# Substitutions in a minibinder against a bacterial PPC domain-containing protein

The target is a bacterial PPC domain-containing protein.

Target sequence: MEHYLDAPSGTYLLVLRKGEELIEQLAGFAAAERMQGAWVDIVGGASAVTLGYYDPSAREYQWQEFTEPLEIVGARGDLAIIDGRPAWHIHGTFSRADYSVLGGHVKACTIGLTGEVLLTPRQRPLTRVYDEETGLKLLAQP

Starting binder sequence: SKGLSEEEVVKLLEEEYGKMSEKEKKEAKEYVEFNFNIKKLTRKKIIELVRKFVSATFILYLAYAFIELKDDKDLV

Modelled complex:
Amino acid sequence: MEHYLDAPSGTYLLVLRKGEELIEQLAGFAAAERMQGAWVDIVGGASAVTLGYYDPSAREYQWQEFTEPLEIVGARGDLAIIDGRPAWHIHGTFSRADYSVLGGHVKACTIGLTGEVLLTPRQRPLTRVYDEETGLKLLAQP
Amino acid sequence: SKGLSEEEVVKLLEEEYGKMSEKEKKEAKEYVEFNFNIKKLTRKKIIELVRKFVSATFILYLAYAFIELKDDKDLV
């Protein structure tokens, strides 16, 4: 992965290569830059994705892996602090070769051709805390 | 370009793991499970990530995975 700082805006362009895993690269970049809050917007191509659906009645994610060429129509989300540690919360929309669409919480996304990420750091931290009503870690003070 | 050799990264991960309390191990496990696809995470991948994104905090987070989860992924 290559990264480019646009100093006037304070934003990064990240360019991911074939075979790189999106969430791993974002986790590594956030740690190296000591980020405590950010937003990302992502386009590109994937060769595999692991998507999740949160079942509110079971209070569990259901996960499914899709291994095939996909267009990353759009993936987006935030970096927040959970129990003192950074964590990415990203949802995405992916198009198959027949233009049918998959989507959900992105656990993993293997880049198939290229990935282009606009990353906007926050100066103020974002924090997530466990919410008993939903069973999820929700933003506490955005 | 890269500041650390593979051997240096392994040494740092092993040293950091050896210092971890049980509370820190639990927290690192939760971090790795939340942020990574642990079924596909390997020792080789962890070394590559740490070399690329050199950070004391990232070494701490991945030290647990390097020692504990790597042993369960010998098939890589």

All structures and binding outcomes here are computed predictions, not measurements.

1. The predicted outcome of N37D is a gain in binding. The binder's loop asparagine rests against target A108, whereas aspartate keeps that contact, adds one with K107 and hydrogen-bonds to T50. A short carboxylate plausibly suits these strands, which offer a hydroxyl and a positive charge. Although binder Y31 and N35 lose their contacts with target P86, this candidate becomes the template, the design on which further substitutions are made.

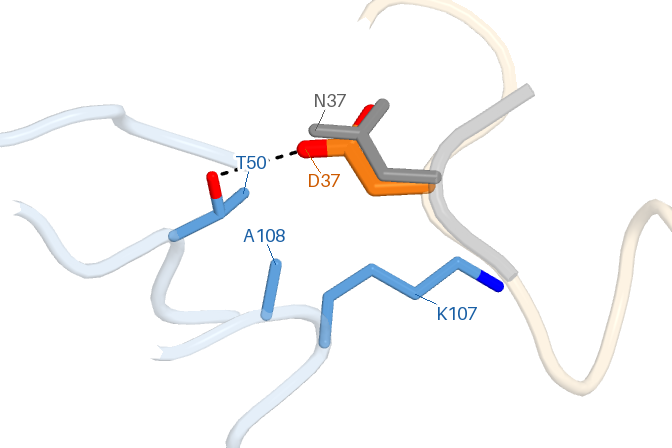
N37D beside target T50, K107 and A108, with the old side chain gray, the new one orange and target residues blue. Each close-up shows one of several predicted models, with close polar atoms joined by dashes; only those that persist from model to model count as bonds in the text.

2. The binder bearing D37E/L41F is predicted to underperform the template by a wide margin. No reliable complex emerges, so new contacts cannot be read. The longer glutamate might misplace the group that bonds to target T50, or phenylalanine might crowd a loop site where leucine only grazes target E24. Neither substitution is kept.

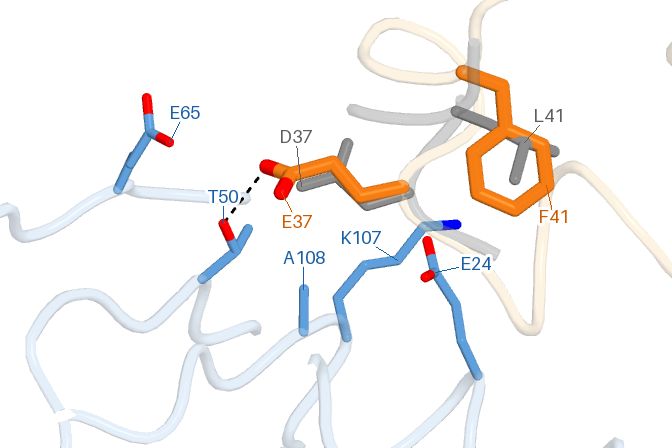
D37E/L41F with target E24, T50, E65, K107 and A108.

3. Binding is modelled for K45F, which hurts it severely. In the template, K45 of helix 3 lies against target E24 and forms a salt bridge with it. Phenylalanine offers no charge to this acidic patch, which may explain why the candidate cannot be placed with confidence. The template stands.

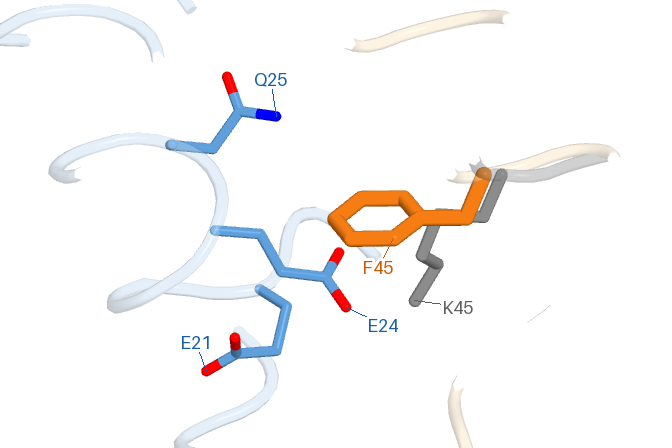
K45F laid onto the template's pose, with target E21, E24 and Q25.

4. For the F34Y/F53P variant, predicted affinity declines sharply, and the binding arrangement is uncertain. Binder F34, in helix 2, sits against nonpolar target I82 and A87, where an added hydroxyl may fit poorly. Binder F53, in a loop, covers target M1, Q25, G28, F29 and A32; proline offers much less surface and constrains the backbone. Either change could be responsible, and both are dropped.

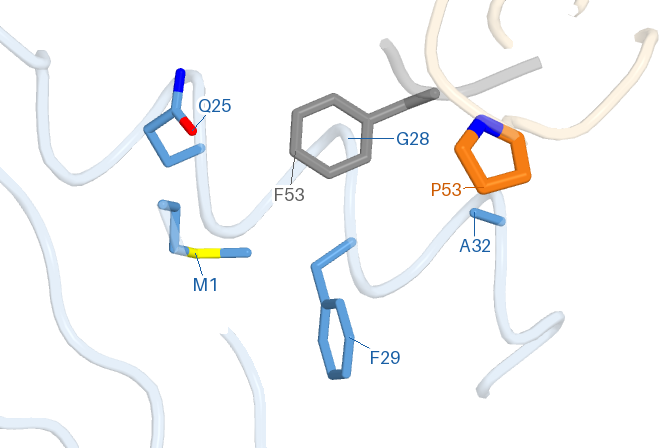
F53P superimposed on the template's pose, with target M1, Q25, G28, F29 and A32.

5. Following I38V/K45R, the target is expected to be bound far better than by the template. Arginine preserves the salt bridge to target E24 and now leans on E21, while binder loop position 38 makes no lasting contact in either form. Binder E30 gains a salt bridge to target R85, and Y31 and N35 recover their contacts with target P86. Arginine's broad charged group may suit the acidic patch, but its effect cannot be separated from valine's. Both join N37D in the template.

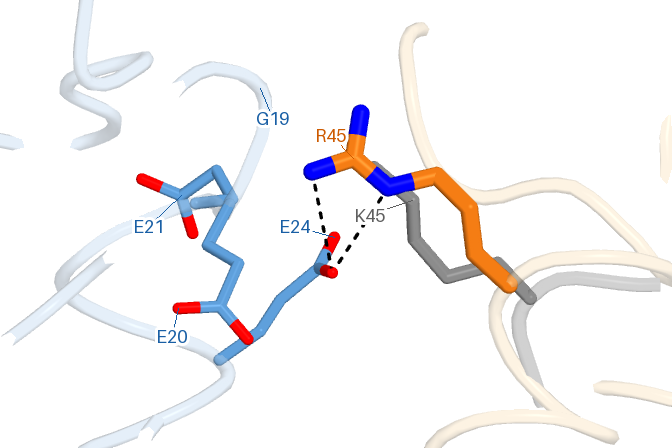
K45R with target G19, E20, E21 and E24.

6. The computed outcome of L41G/F58Y is a large loss of binding. In helix 4, tyrosine retains phenylalanine's contacts with target A27, G28 and A31 and adds a hydrogen bond to the backbone of target E24. Glycine gives up leucine's faint touch on that residue and may loosen the loop. Contacts with target R85 also shift: binder E27, E30 and Y31 lose theirs, while the binder's own E24 gains a salt bridge. An added hydrogen bond thus guarantees nothing, and the pair is discarded.

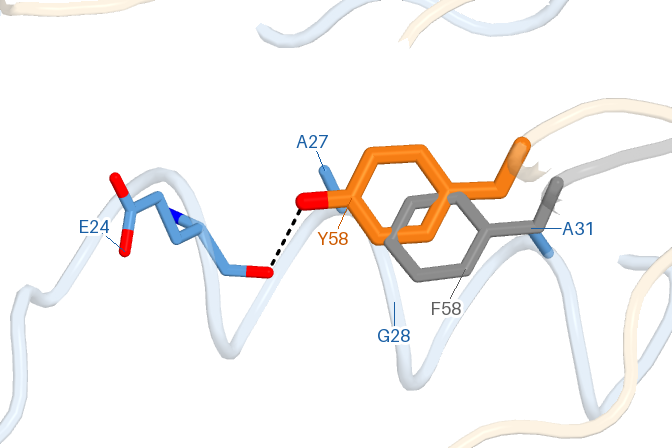
F58Y with target E24, A27, G28 and A31.

7. The binder bearing E30H/L49S falls far short of the template in the prediction, with no dependable pose. Binder E30, in helix 2, pairs with target R85 but also lies near the like-charged D83, so histidine could remove an attraction along with a repulsion. In helix 3, serine lacks most of the surface that L49 sets against target E24. The template is unchanged.

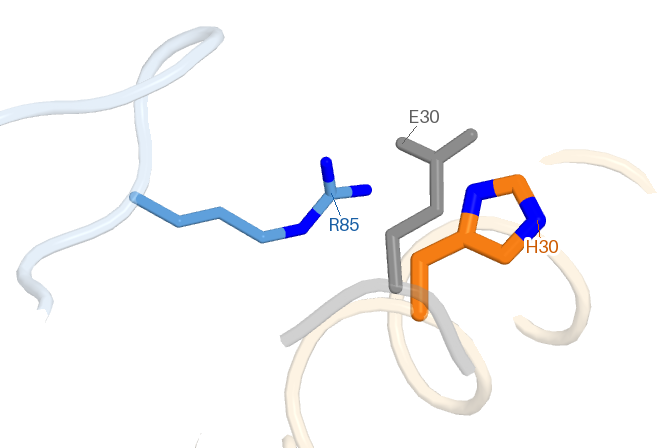
E30H with target R85.

8. Binding is evaluated for S55N/F58Y, which is predicted to weaken it greatly. Binder loop residue S55 and helical F58 both touch target A31, and enlarging them may crowd a close approach to that helix. With the pose unresolved, this remains a guess. F58Y now appears in two poor candidates, though never alone, and neither substitution is retained.

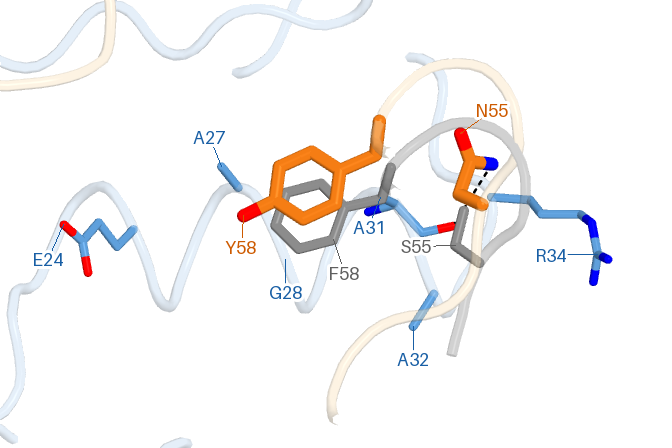
S55N/F58Y with target E24, A27, G28, A31, A32 and R34.

9. For the R45K/F58A variant, modelled affinity drops steeply, and no convincing complex forms. Lysine at binder position 45 bridges to target E24 in earlier templates, so suspicion falls more on losing the ring that covers target A27, G28 and A31. Giving up arginine's contact with target E21 may also matter. R45 and F58 stay.

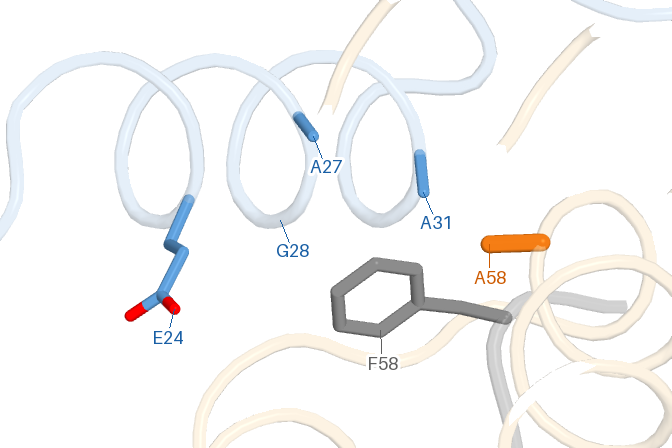
F58A with target E24, A27, G28 and A31.

10. Following D37I/R45G, the target is predicted to be bound far worse than by the template. The binder's placement is unreliable, but isoleucine cannot reproduce aspartate's hydrogen bond to target T50, and glycine cannot form a salt bridge with target E24. Glycine may also destabilize helix 3. Both substitutions are set aside.

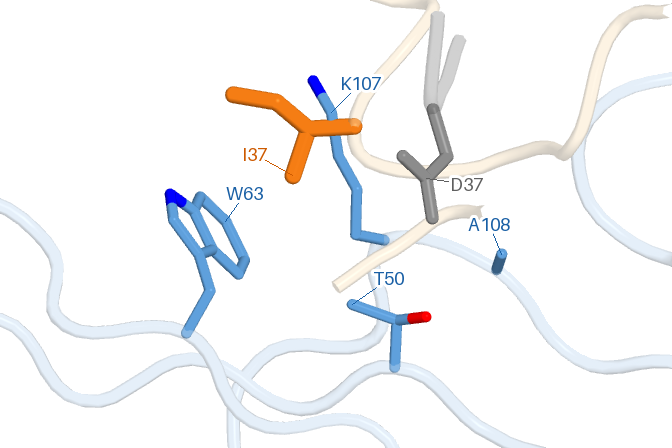
D37I laid onto the template's pose, with target T50, W63, K107 and A108.

11. The expected outcome of D37N/L49R is a heavy loss of binding, without a trustworthy pose. D37N undoes the favorable change that brought the bond to target T50. Arginine at binder position 49 might seem a natural partner for target E24, but it may disturb leucine's packing there or repel nearby binder R45. The causes cannot be separated, and the template remains.

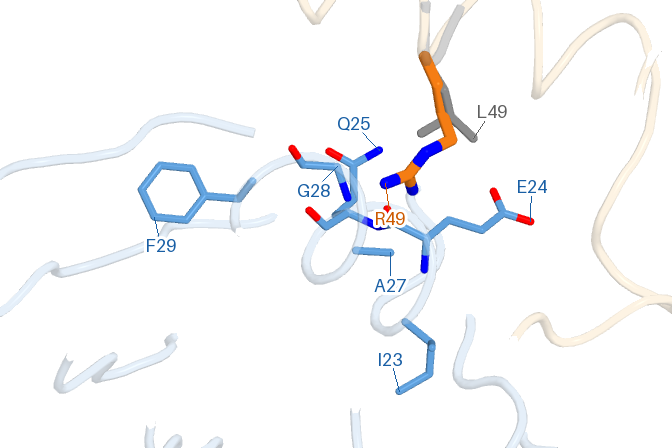
L49R overlaid on the template's pose, with target I23, E24, Q25, A27, G28 and F29.

12. The binder bearing E33Y is computed to underperform the template. This helix 2 position hydrogen-bonds to target K107 through its backbone with either side chain. Elsewhere, binder N35 and F36 lose hydrogen bonds to target P86 and K107, respectively, and binder R45 shifts its packing from target E21 to E24. The local contact does not explain the loss, which may be indirect. E33 is kept.

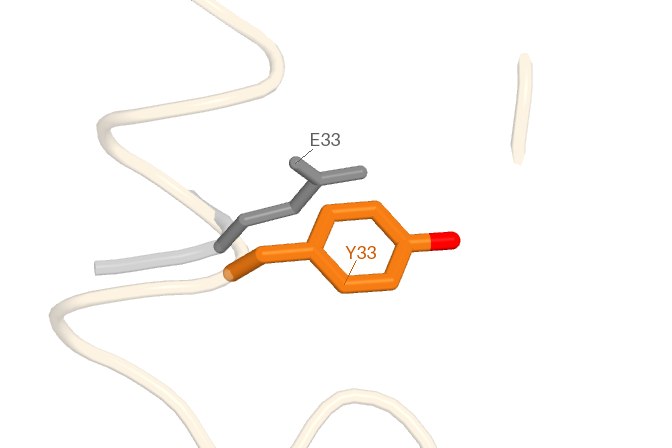
E33Y, with no target residue near enough to be drawn.

13. Binding is modelled for L41H/S55V, which impairs it badly and leaves the pose in doubt. Histidine puts a polar ring where leucine just brushes target E24, and valine puts a branched, nonpolar group where serine meets target A31. Either might distort its loop, but the template's sparse contacts here offer no firm explanation. Neither is carried forward.

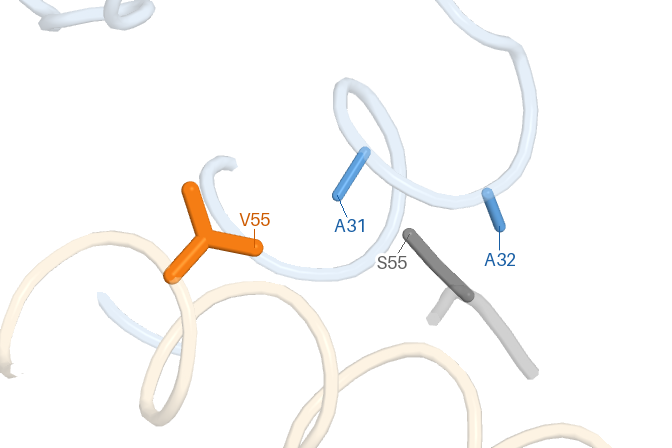
S55V laid onto the template's pose, with target A31 and A32.

14. For the V32L/V50A variant, predicted affinity improves. These positions, in binder helices 2 and 3, have no persistent target contact before or after. Yet binder F36 gains packing against target I23, and binder L41 settles against target E24. Meanwhile, binder Y31 leaves target P86, and binder N35 loses its hydrogen bonds to target P86 and W88. Repacking within the binder may reposition the intervening loop. Both substitutions enter the template.

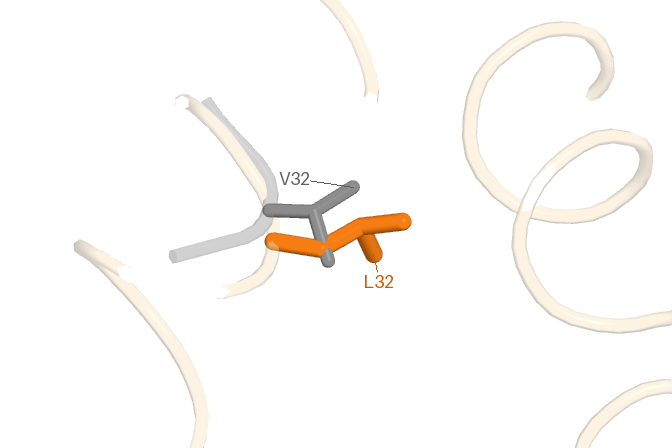
V32L, with no target residue close enough to show.

15. Following F36H, the target is expected to be bound much more weakly than by the template. The loop phenylalanine spans target I23, E24 and A27, but histidine reaches only I23. Binder F34 also leaves target I82 and A87, and binder Y31 leaves target R85, although binder K52 and Y61 gain contacts. The smaller, more polar ring probably seats this region less well, so F36 stays.

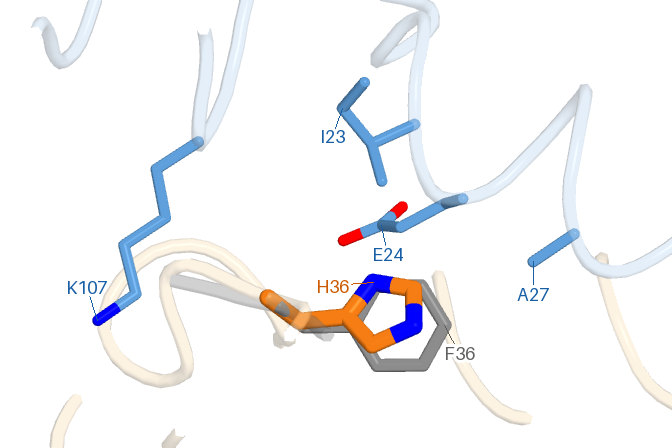
F36H with target I23, E24, A27 and K107.

16. The predicted outcome of F53Y is a loss of binding. Tyrosine still covers target Q25, G28, F29 and A32, but no longer M1. It hydrogen-bonds to target Q25, while binder K52 loses its own bond to Q25 and gains one to the backbone of target M1. The hydroxyl seems to displace an existing partner at a cost in packing, and the template keeps F53.

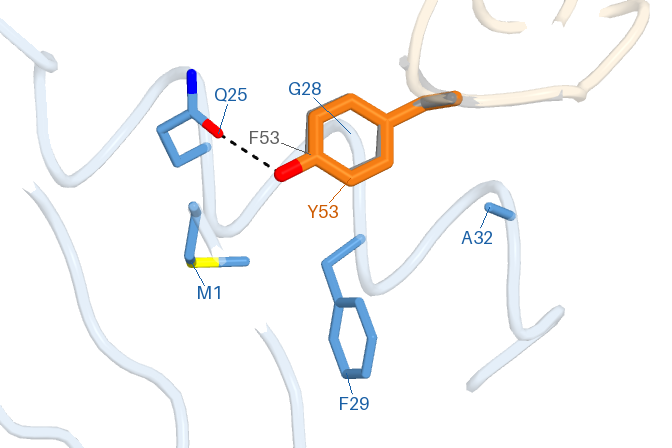
F53Y with target M1, Q25, G28, F29 and A32.

The best design overall is candidate 14, which carries V32L/N37D/I38V/K45R/V50A. Its interface is modelled with confidence, and it is predicted to bind far better than the starting binder.

Final binder sequence: SKGLSEEEVVKLLEEEYGKMSEKEKKEAKEYLEFNFDVKKLTRKRIIELARKFVSATFILYLAYAFIELKDDKDLV

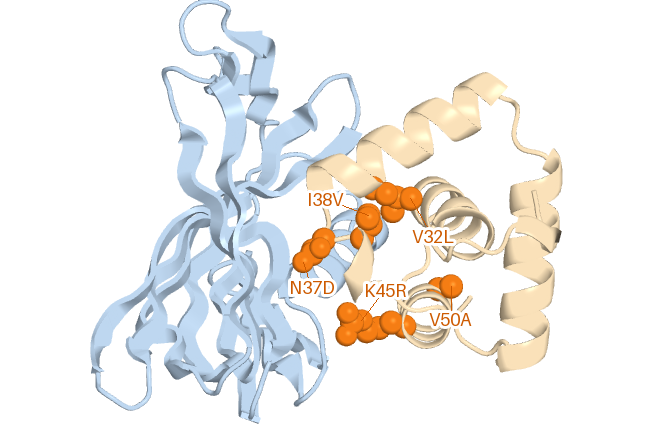
The whole final complex, with the target pale blue, the binder pale orange and side chains that differ from the start as orange spheres.

Against this target, the predictions favor nonpolar rings along the helix from I23 to A32, where small residues such as A27, G28 and A31 probably leave room for them. Binder F36, F53 and F58 supply these rings, with single substitutions supporting the first two, while binder F34 covers target I82 and A87.

Around that packing, the predictions favor a positive side chain at binder position 45 facing target E24, and aspartate at binder position 37 bonding to target T50, despite the nearby negative charge of target E65. Binder K40 and K52 add salt bridges to target E65 and E20, though neither is tested. Positions without steady target contact also count, as V32L/V50A shows.

The changes to avoid, by these predictions, are more polar rings at binder positions 36 and 53, an uncharged ring at 45 and tyrosine at 33. Replacing binder E30, F34, L41, L49, S55 or F58 also looks risky, but that evidence comes only from paired substitutions.